Designing an antibody against a DUF4936 family protein from Sphaerotilaceae

Target sequence: MELYIYYRIAESDAQAFAAELDALVPRLTARCPGLRSRWLRRPESRDGMLTIMEIHHHPDGLPAAMVRDIEDLLSSWPASRVGPRHVEAFTELPHSTHPDVHRRSCD

Starting antibody Fv, numbered sequentially along each chain: VH: QVQLQESGPGLVKPSETLSVTCTVSGGSVTADYVHWGWIRQPPGKGLEWIGSIYPSGRTNYNPSLKSRVTISVDTSKNQFSLKLSSVTAADTAVYYCARRYLIYDERSGPTFTRVFDHWGQGTLVTVSS VL: DIQMTQSPSTLSASVGDSVTITCRASQSIEDYLAWYQQKPGKAPKLLIYKASNLQSGVPSRFSGSGSGTEFTLTISSLQPDDFATYYCQQHYTKLLTFGQGTKLEIK

Computed backbone of the complex, before any changes:
């Protein structure tokens, strides 16, 4: 299971957000060992706002207790966030790896 | 069972600083999943959120009060406190401390929110000369 | 910020009646709305969170609905214990706001 969490920040706060992220990562790593996290943004802003996508996954899966710990730590974060964190949970769709798929990947 | 108890001065003179302390029992002021808040209610009037404090020490304050408000935590006494400076008669109110607890509902996927699920009994602070 | 407006300000009703209290937000708060009950001389008590979720220990005669900007609290089959003041509160942003209250009085 992976978490996809989206929210908005004012475009003018992008540098402050980057600083908040640098401060957060050690705390998140300490609270949630083995958690792998990414922060993405939409390339363009809309109405002066940036959409952030925060992604969390764990090699052994995300137990409910860890999901709760992520939200406990991050529900007040970042200071630049406008509105709520929208949390979506996904699991990987089963698929097969096939040699023919690799031969066609550059078409 | 978490219990919250406010203690305050009862009477404060105009222009002075109002100070109210919330003592937490049956739990820790640094407990996981908890944020702390102050809410006030002038006599015969509605509820007004004053501010909240988070585990990081970060605070959020009502913009109308922000220049006058300080919220802090004392972990050694298991307390959190409100200071409101430069008070006037308009600051006469019952002051409540409250817990904001993280609610998780799995029934339709992960749903998270925080609400004031536990409140102290309130303490009246009167601003009068 | 987000203003919350309740109506009516005062409501008179008899035991056994059903009543509806309305809360309006100045902008969309999705479903991030809580309802509280306050009896004279007592602290507020949480009834409903996230617009429609009943808090544990709250009687099922209380129900909430709405999303966006318009929300209702319905109390069916009023009991003597239900005569109190009711507050809505948005929990959409970090800057929390309450409605001004609706006093439910015995007729």
């Amino acid at each position: 299971m992976e978490l996809y969490i989206y929210y908005r920040i004012a475009e003018s706060d992008a540098q402050a957000f980057a600083a908040e992220l640098d401060a957060l990562v050690p705390r998140l790593t300490a609270r949630c060992p083995g958690l792998r996290s990414r922060w993405l943004r939409r390339p363009e802003s809309r109405d002066g706002m940036l959409t952030i996508m925060e992604i969390h996954h764990h090699p052994d899966g995300l137990p409910a207790a860890m999901v709760r710990d992520i939200e406990d730590l991050l529900s007040s974060w970042p200071a630049s966030r406008v509105g709520p964190r929208h949390v979506e949970a996904f699991t990987e769709l089963p698929h097969s790896t096939h040699p023919d798929v690799h031969r066609r990947s550059c078409d | 069972q978490v219990q919250l108890q406010e203690s305050g001065p009862g009477l404060v003179k105009p222009s002075e600083t109002l100070s109210v302390t919330c003592t937490v029992s049956g739990g820790s002021v640094t407990a996981d999943y908890v944020h702390w808040g102050w809410i006030r209610q002038p006599p015969g009037k509605g509820l007004e959120w004053i501010g909240s404090i988070y585990p990081s020490g970060r605070t959020n304050y009502n913009p109308s009060l922000k220049s006058r408000v300080t919220i802090s935590v004392d972990t050694s006494k298991n307390q959190f406190s409100l200071k409101l400076s430069s008070v006037t008669a308009a600051d006469t109110a019952v002051y409540y401390c409250a817990r904001r607890y993280l609610i998780y509902d799995e029934r339709s996927g992960p749903t998270f929110t925080r609400v004031f699920d536990h409140w102290g009994q309130g303490t009246l602070v009167t601003v009068s000369s | 910020d987000i203003q919350m407006t309740q109506s009516p300000s005062t409501l008179s009703a008899s035991v056994g009646d059903s009543v509806t209290i309305t809360c309006r937000a100045s902008q969309s708060i999705e479903d991030y709305l809580a309802w509280y009950q306050q009896k004279p001389g007592k602290a507020p008590k949480l009834l409903i969170y996230k617009a429609s979720n009943l808090q544990s220990g709250v009687p099922s005669r209380f129900s909430g609905s709405g999303s966006g900007t318009e929300f209702t609290l319905t109390i069916s089959s009023l009991q003597p214990d239900d005569f109190a003041t009711y507050y809505c509160q948005q929990h959409y942003t970090k800057l929390l706001t309450f409605g001004q209250g609706t006093k439910l009085e015995i007729k």

All structures and outcomes here are computed, with each mutant judged on its predicted interface and none tested in an assay.

What does heavy T30→S/Y101→R/R114→S do to the starting design? The mutant ranks worse. It trims a CDR-H1 side chain and moves a positive charge within CDR-H3. Neither design docks convincingly, so contacts cannot explain the drop.

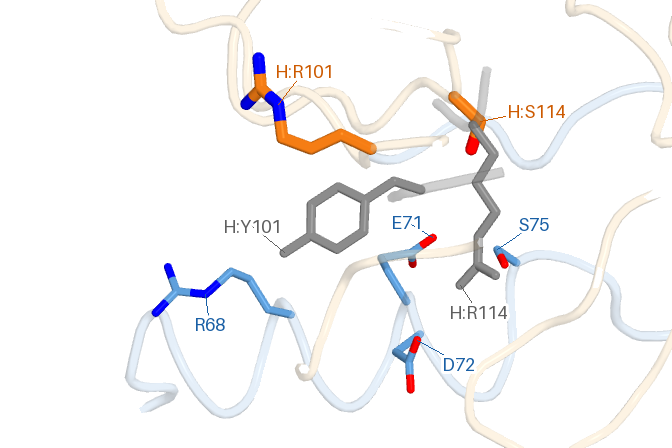
Heavy R114→S and Y101→R near target R68, E71, D72 and S75, with old side chains gray, new ones orange and target residues blue. The close-ups each come from a single predicted structure, whose polar contacts are dashed; the description keeps to bonds found in a majority of the models.

How does heavy R114→S fare alone? It scores below the start, again without a reliable pose. Replacing this long CDR-H3 side chain with a small one is unfavorable by itself.

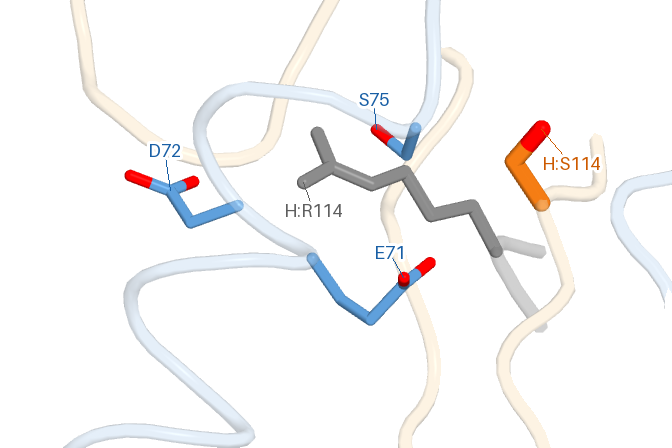
Heavy R114→S with target E71, D72 and S75.

What about heavy D32→S/N60→Y? Predicted binding is improved, and this mutant becomes the current lead. A well-defined pose emerges, in which heavy S32 in CDR-H1 grazes target R31 and D72, and heavy Y60 in CDR-H2 hydrogen-bonds to the backbone of target S76. Removing an acid near D72 may ease repulsion, and tyrosine reaches farther than asparagine, but either mutation could be responsible.

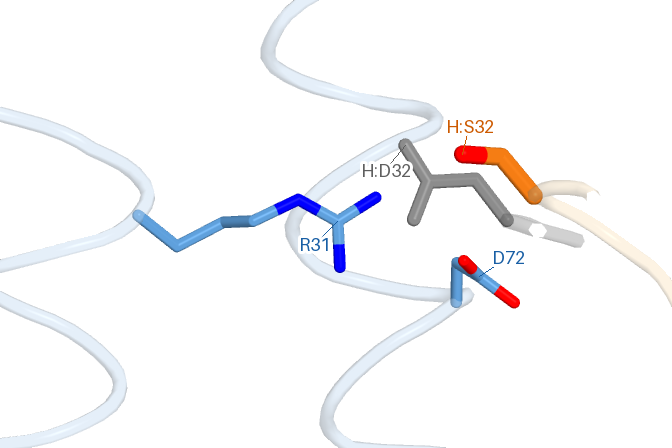
Heavy D32→S with target R31 and D72.

What happens with heavy Y60→T? It ranks worse than the current lead. The pose that held the bond to target S76 becomes uncertain. Threonine keeps a hydroxyl but is probably too short to deliver it to that backbone.

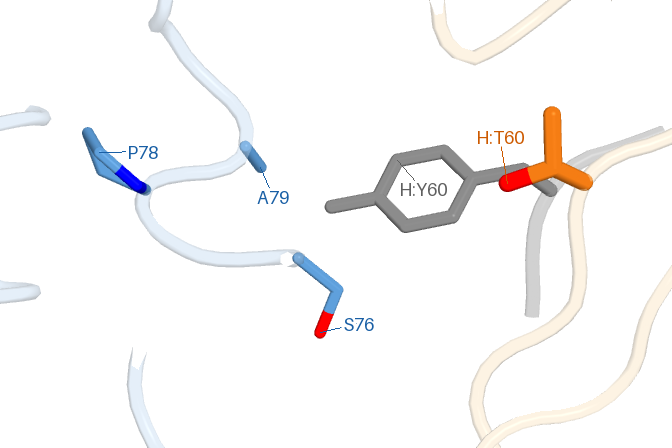
Heavy Y60→T with target S76, P78 and A79.

How does heavy V34→P/R114→E with light T93→H compare? It is predicted to destabilize the complex, and the docking is no longer dependable. In the lead, heavy R114 forms a salt bridge with target D72 and a hydrogen bond to S75, so glutamate would set acid against acid. Heavy V34 only brushes D72 and light T93 has no lasting contact, though their replacements could disturb the loops.

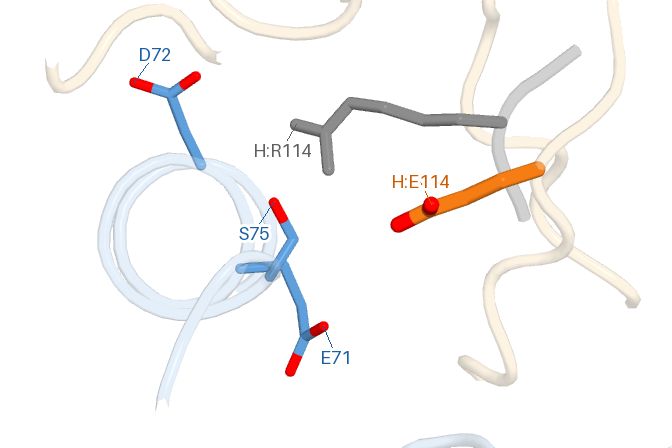
Heavy R114→E with target E71, D72 and S75.

What follows from heavy P55→Y/L102→I with light E30→Q? This mutant scores far below the lead and has no settled pose. Light E30 in CDR-L1 had packed against and hydrogen-bonded to target H86, a pairing that may benefit from its charge. Heavy P55 and L102 had only skimmed the target helix around D72. The three effects cannot be separated.

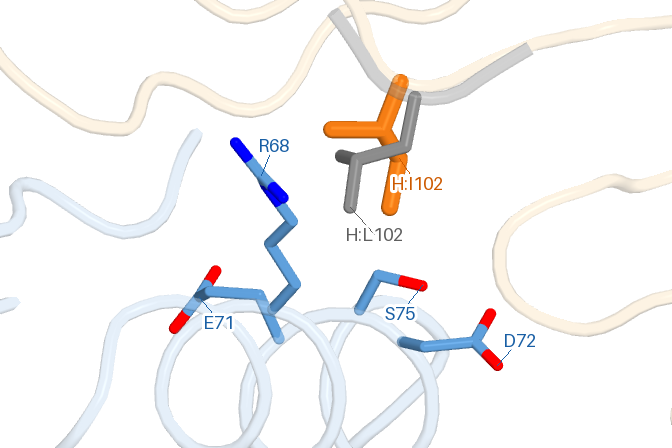
Heavy L102→I, laid onto the earlier design's pose, with target R68, E71, D72 and S75.

What is the effect of heavy F112→H with light Y32→I? Predicted binding is essentially unchanged, and the lead stays. Heavy F112 in CDR-H3 packs against target V67, R68, E71 and V87, while histidine keeps only V87. Light I32 rests on target P84 as tyrosine did. Shifts elsewhere may balance out: heavy S32 gains a hydrogen bond to target D72, for instance, while heavy Y33 loses one to D69.

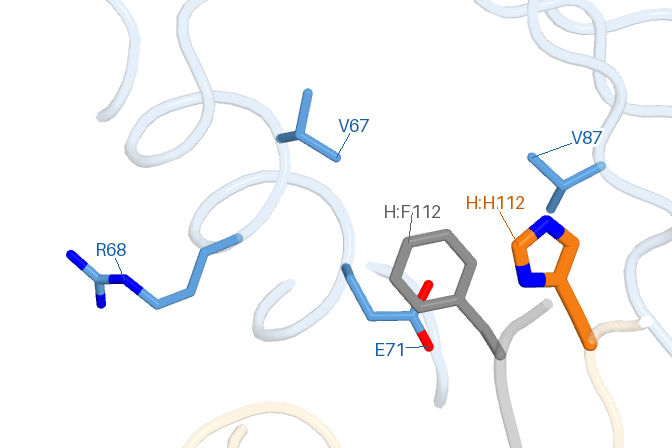
Heavy F112→H with target V67, R68, E71 and V87.

Where does heavy Y104→W rank? It ranks far worse, with no trustworthy pose. The CDR-H3 tyrosine lies against target R68, and the bulkier indole may not fit that spot on the helix.

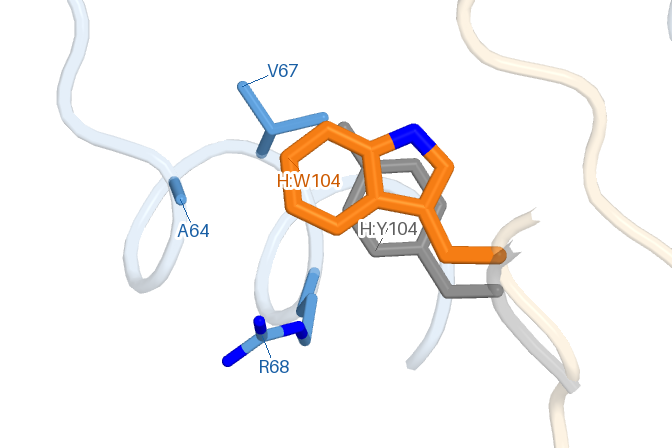
Heavy Y104→W with target A64, V67 and R68.

And light Y32→N? Predicted binding is sharply reduced and the pose becomes unreliable. Tyrosine and isoleucine both pack on target P84, which suggests that this CDR-L1 position needs a nonpolar surface that asparagine lacks.

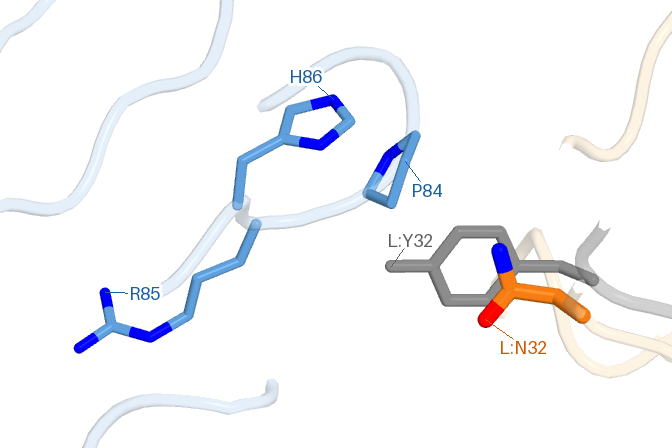
Light Y32→N with target P84, R85 and H86.

What does heavy R58→L/F112→W with light Y32→I do? It falls far below the lead, without a clear docking. Leucine cannot reproduce the salt bridge from heavy R58 in CDR-H2 to target E20, or its hydrogen bond to the S76 backbone. Tryptophan may also crowd the site heavy F112 occupied. Light I32 was tolerated earlier, making the heavy mutations the likelier causes.

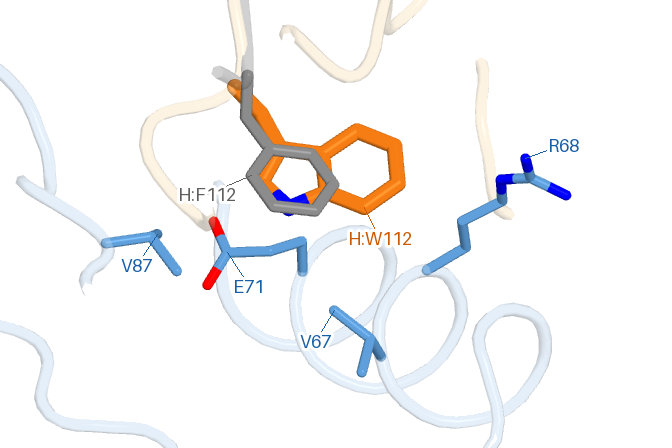
Heavy F112→W, laid onto the earlier design's pose, with target V67, R68, E71 and V87.

How does light Y92→I fare? It is predicted to destabilize the complex strongly, leaving the pose in doubt. This CDR-L3 tyrosine covers target G83 and P84, and a flat ring probably suits a glycine and proline surface better than a branched chain does.

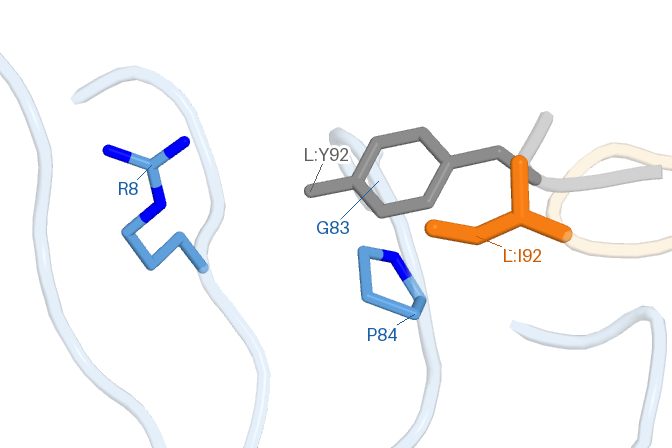
Light Y92→I with target R8, G83 and P84.

What about heavy F112→L? The mutant ranks far worse and cannot be placed with confidence. Leucine is hydrophobic too, but histidine was tolerated here in a double mutant, so a compact, flat ring may matter more than hydrophobicity.

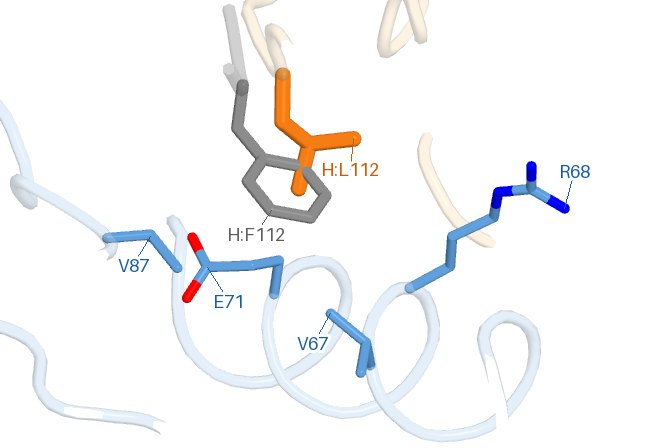
Heavy F112→L, laid onto the earlier design's pose, with target V67, R68, E71 and V87.

What happens with heavy R114→W? It scores far above the current lead and replaces it. Tryptophan gives up the salt bridge to target D72 and packs on S75, where arginine made a hydrogen bond. Heavy R58 also gains packing on target S76, and heavy Y104 on A64 and V67. A broad ring apparently seats the antibody on this helix better than a flexible, charged chain.

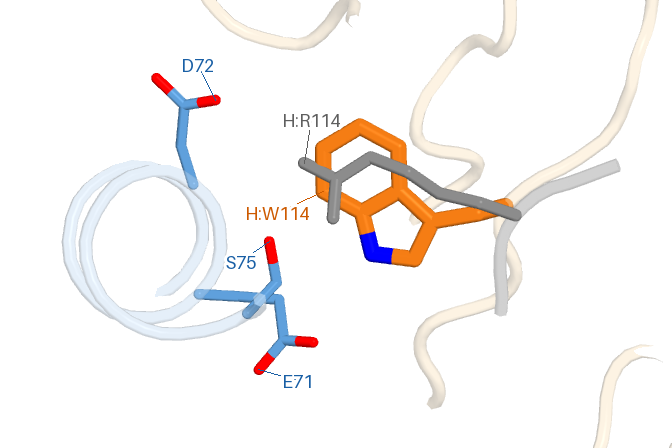
Heavy R114→W with target E71, D72 and S75.

How does heavy T111→P compare? Predicted binding is greatly reduced. Neither residue holds a contact with the target, so proline may act by reshaping CDR-H3. Heavy L102 loses target E71 and heavy Y104 loses A64, but heavy Y54 gains S75 and heavy Y101 bonds to R68. These exchanges do not readily explain so large a drop.

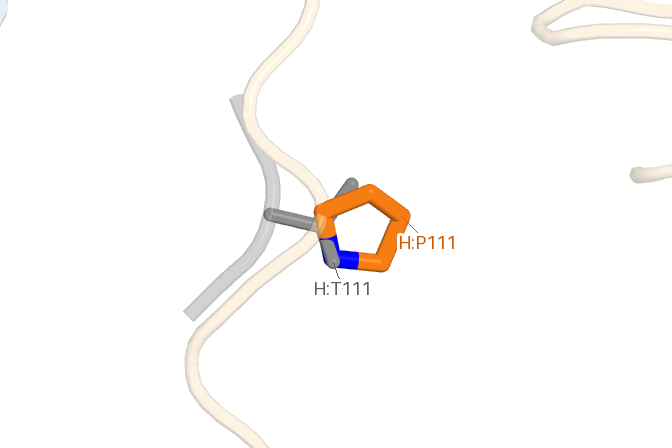
Heavy T111→P, with no target residue close enough to be drawn.

What comes of heavy S32→R/Y54→F/W114→T? It scores below the lead. Heavy S32 had hydrogen-bonded to target R31, whereas arginine presses against that like charge, though it gains a salt bridge to D69. Heavy F54 keeps the tyrosine's packing on target S76, while heavy T114 loses the contact with S75. Repulsion and lost packing could both contribute.

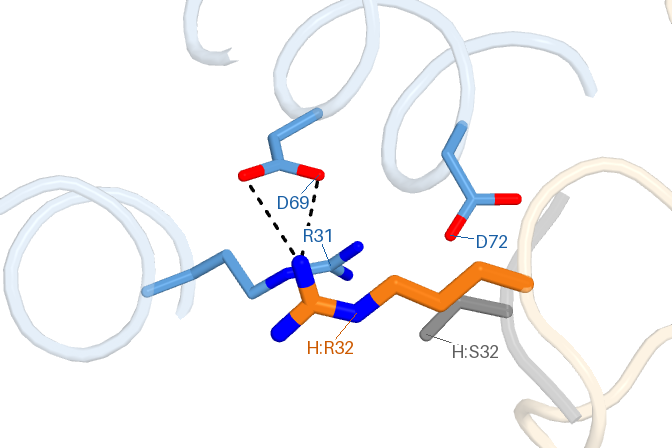
Heavy S32→R with target R31, D69 and D72.

What does heavy Y101→R/P110→I/T111→P do? It is predicted to stabilize the complex and becomes the current lead. Position 101 has no persistent contact before or after. Heavy I110 keeps target A89 but releases V87, and heavy P111 now packs on V87 and E71. Heavy W114 also gains E71, while heavy Y104 loses A64 and V67, and heavy F112 loses V67. Since T111→P was harmful alone, its effect evidently depends on the accompanying mutations, perhaps because removing the adjacent proline lets the loop adjust.

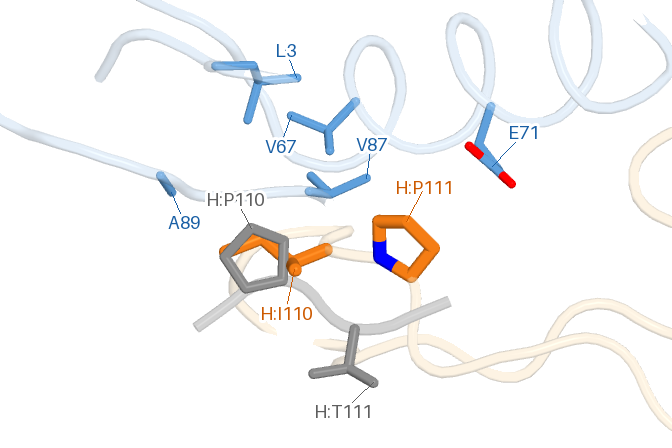
Heavy P110→I and T111→P with target L3, V67, E71, V87 and A89.

And heavy S56→D? It ranks about level with the lead, which is kept. The CDR-H2 serine lightly touches target R27 and S76, and aspartate forms a hydrogen bond to S76. The cost of stripping water from a charged group may offset that bond.

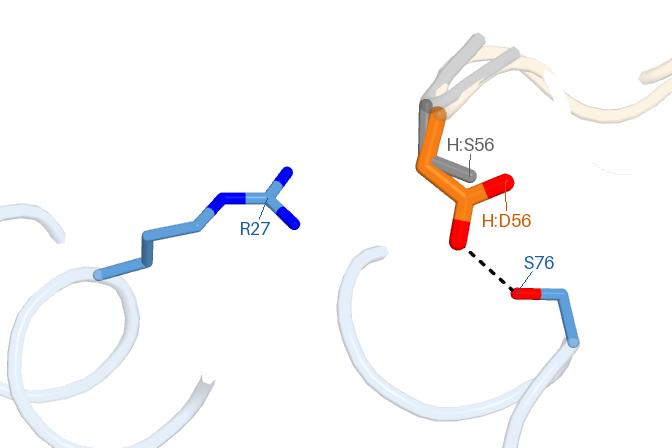
Heavy S56→D with target R27 and S76.

The best design overall carries heavy D32→S/N60→Y/Y101→R/P110→I/T111→P/R114→W and the original light chain. It ranks far better than the start and has a confident predicted interface.

Final sequence: VH: QVQLQESGPGLVKPSETLSVTCTVSGGSVTASYVHWGWIRQPPGKGLEWIGSIYPSGRTYYNPSLKSRVTISVDTSKNQFSLKLSSVTAADTAVYYCARRRLIYDERSGIPFTWVFDHWGQGTLVTVSS VL: DIQMTQSPSTLSASVGDSVTITCRASQSIEDYLAWYQQKPGKAPKLLIYKASNLQSGVPSRFSGSGSGTEFTLTISSLQPDDFATYYCQQHYTKLLTFGQGTKLEIK

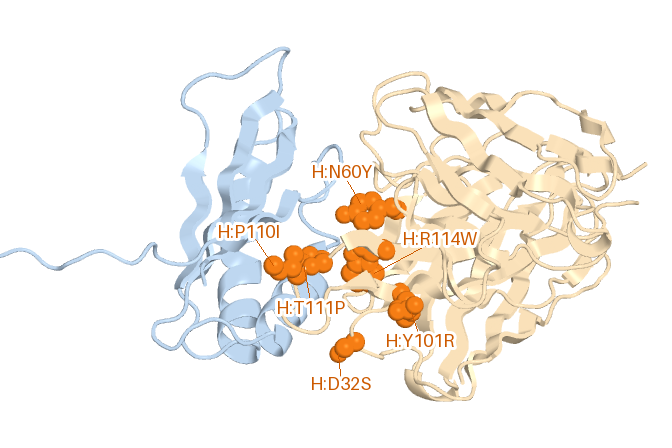
The whole final complex, with the target pale blue, the antibody pale orange and side chains that differ from the start as orange spheres.

What does this target want from a binder? The predictions favor large rings along its helix from R68 to S75. Heavy W114 covers E71, D72 and S75 and hydrogen-bonds to E71, flanked by heavy Y33 on R68, D69 and D72, heavy Y104 on R68 and heavy L102 on E71. Nonpolar heavy I110 and P111, introduced together with R101, meet the strand at target A89 and V87.

Around target S76, the predictions favor tyrosine at heavy 60 to reach the backbone, an aromatic ring at heavy 54, and arginine at heavy 58, which also pairs with target E20. Small, neutral heavy S32 suits target R31. The light chain supplies an aromatic Y92 on target G83 and P84, a nonpolar surface at position 32 on P84, E30 against H86, and K94 bonding to the backbone of P78 and R81.

The predictions disfavor small or acidic residues at heavy 114, threonine at heavy 60, tryptophan at heavy 104, leucine at heavy 112 and an unaccompanied proline at heavy 111, as well as asparagine at light 32 and isoleucine at light 92. Like charges facing target R31 or D72 also look risky, although that evidence comes from combined mutations.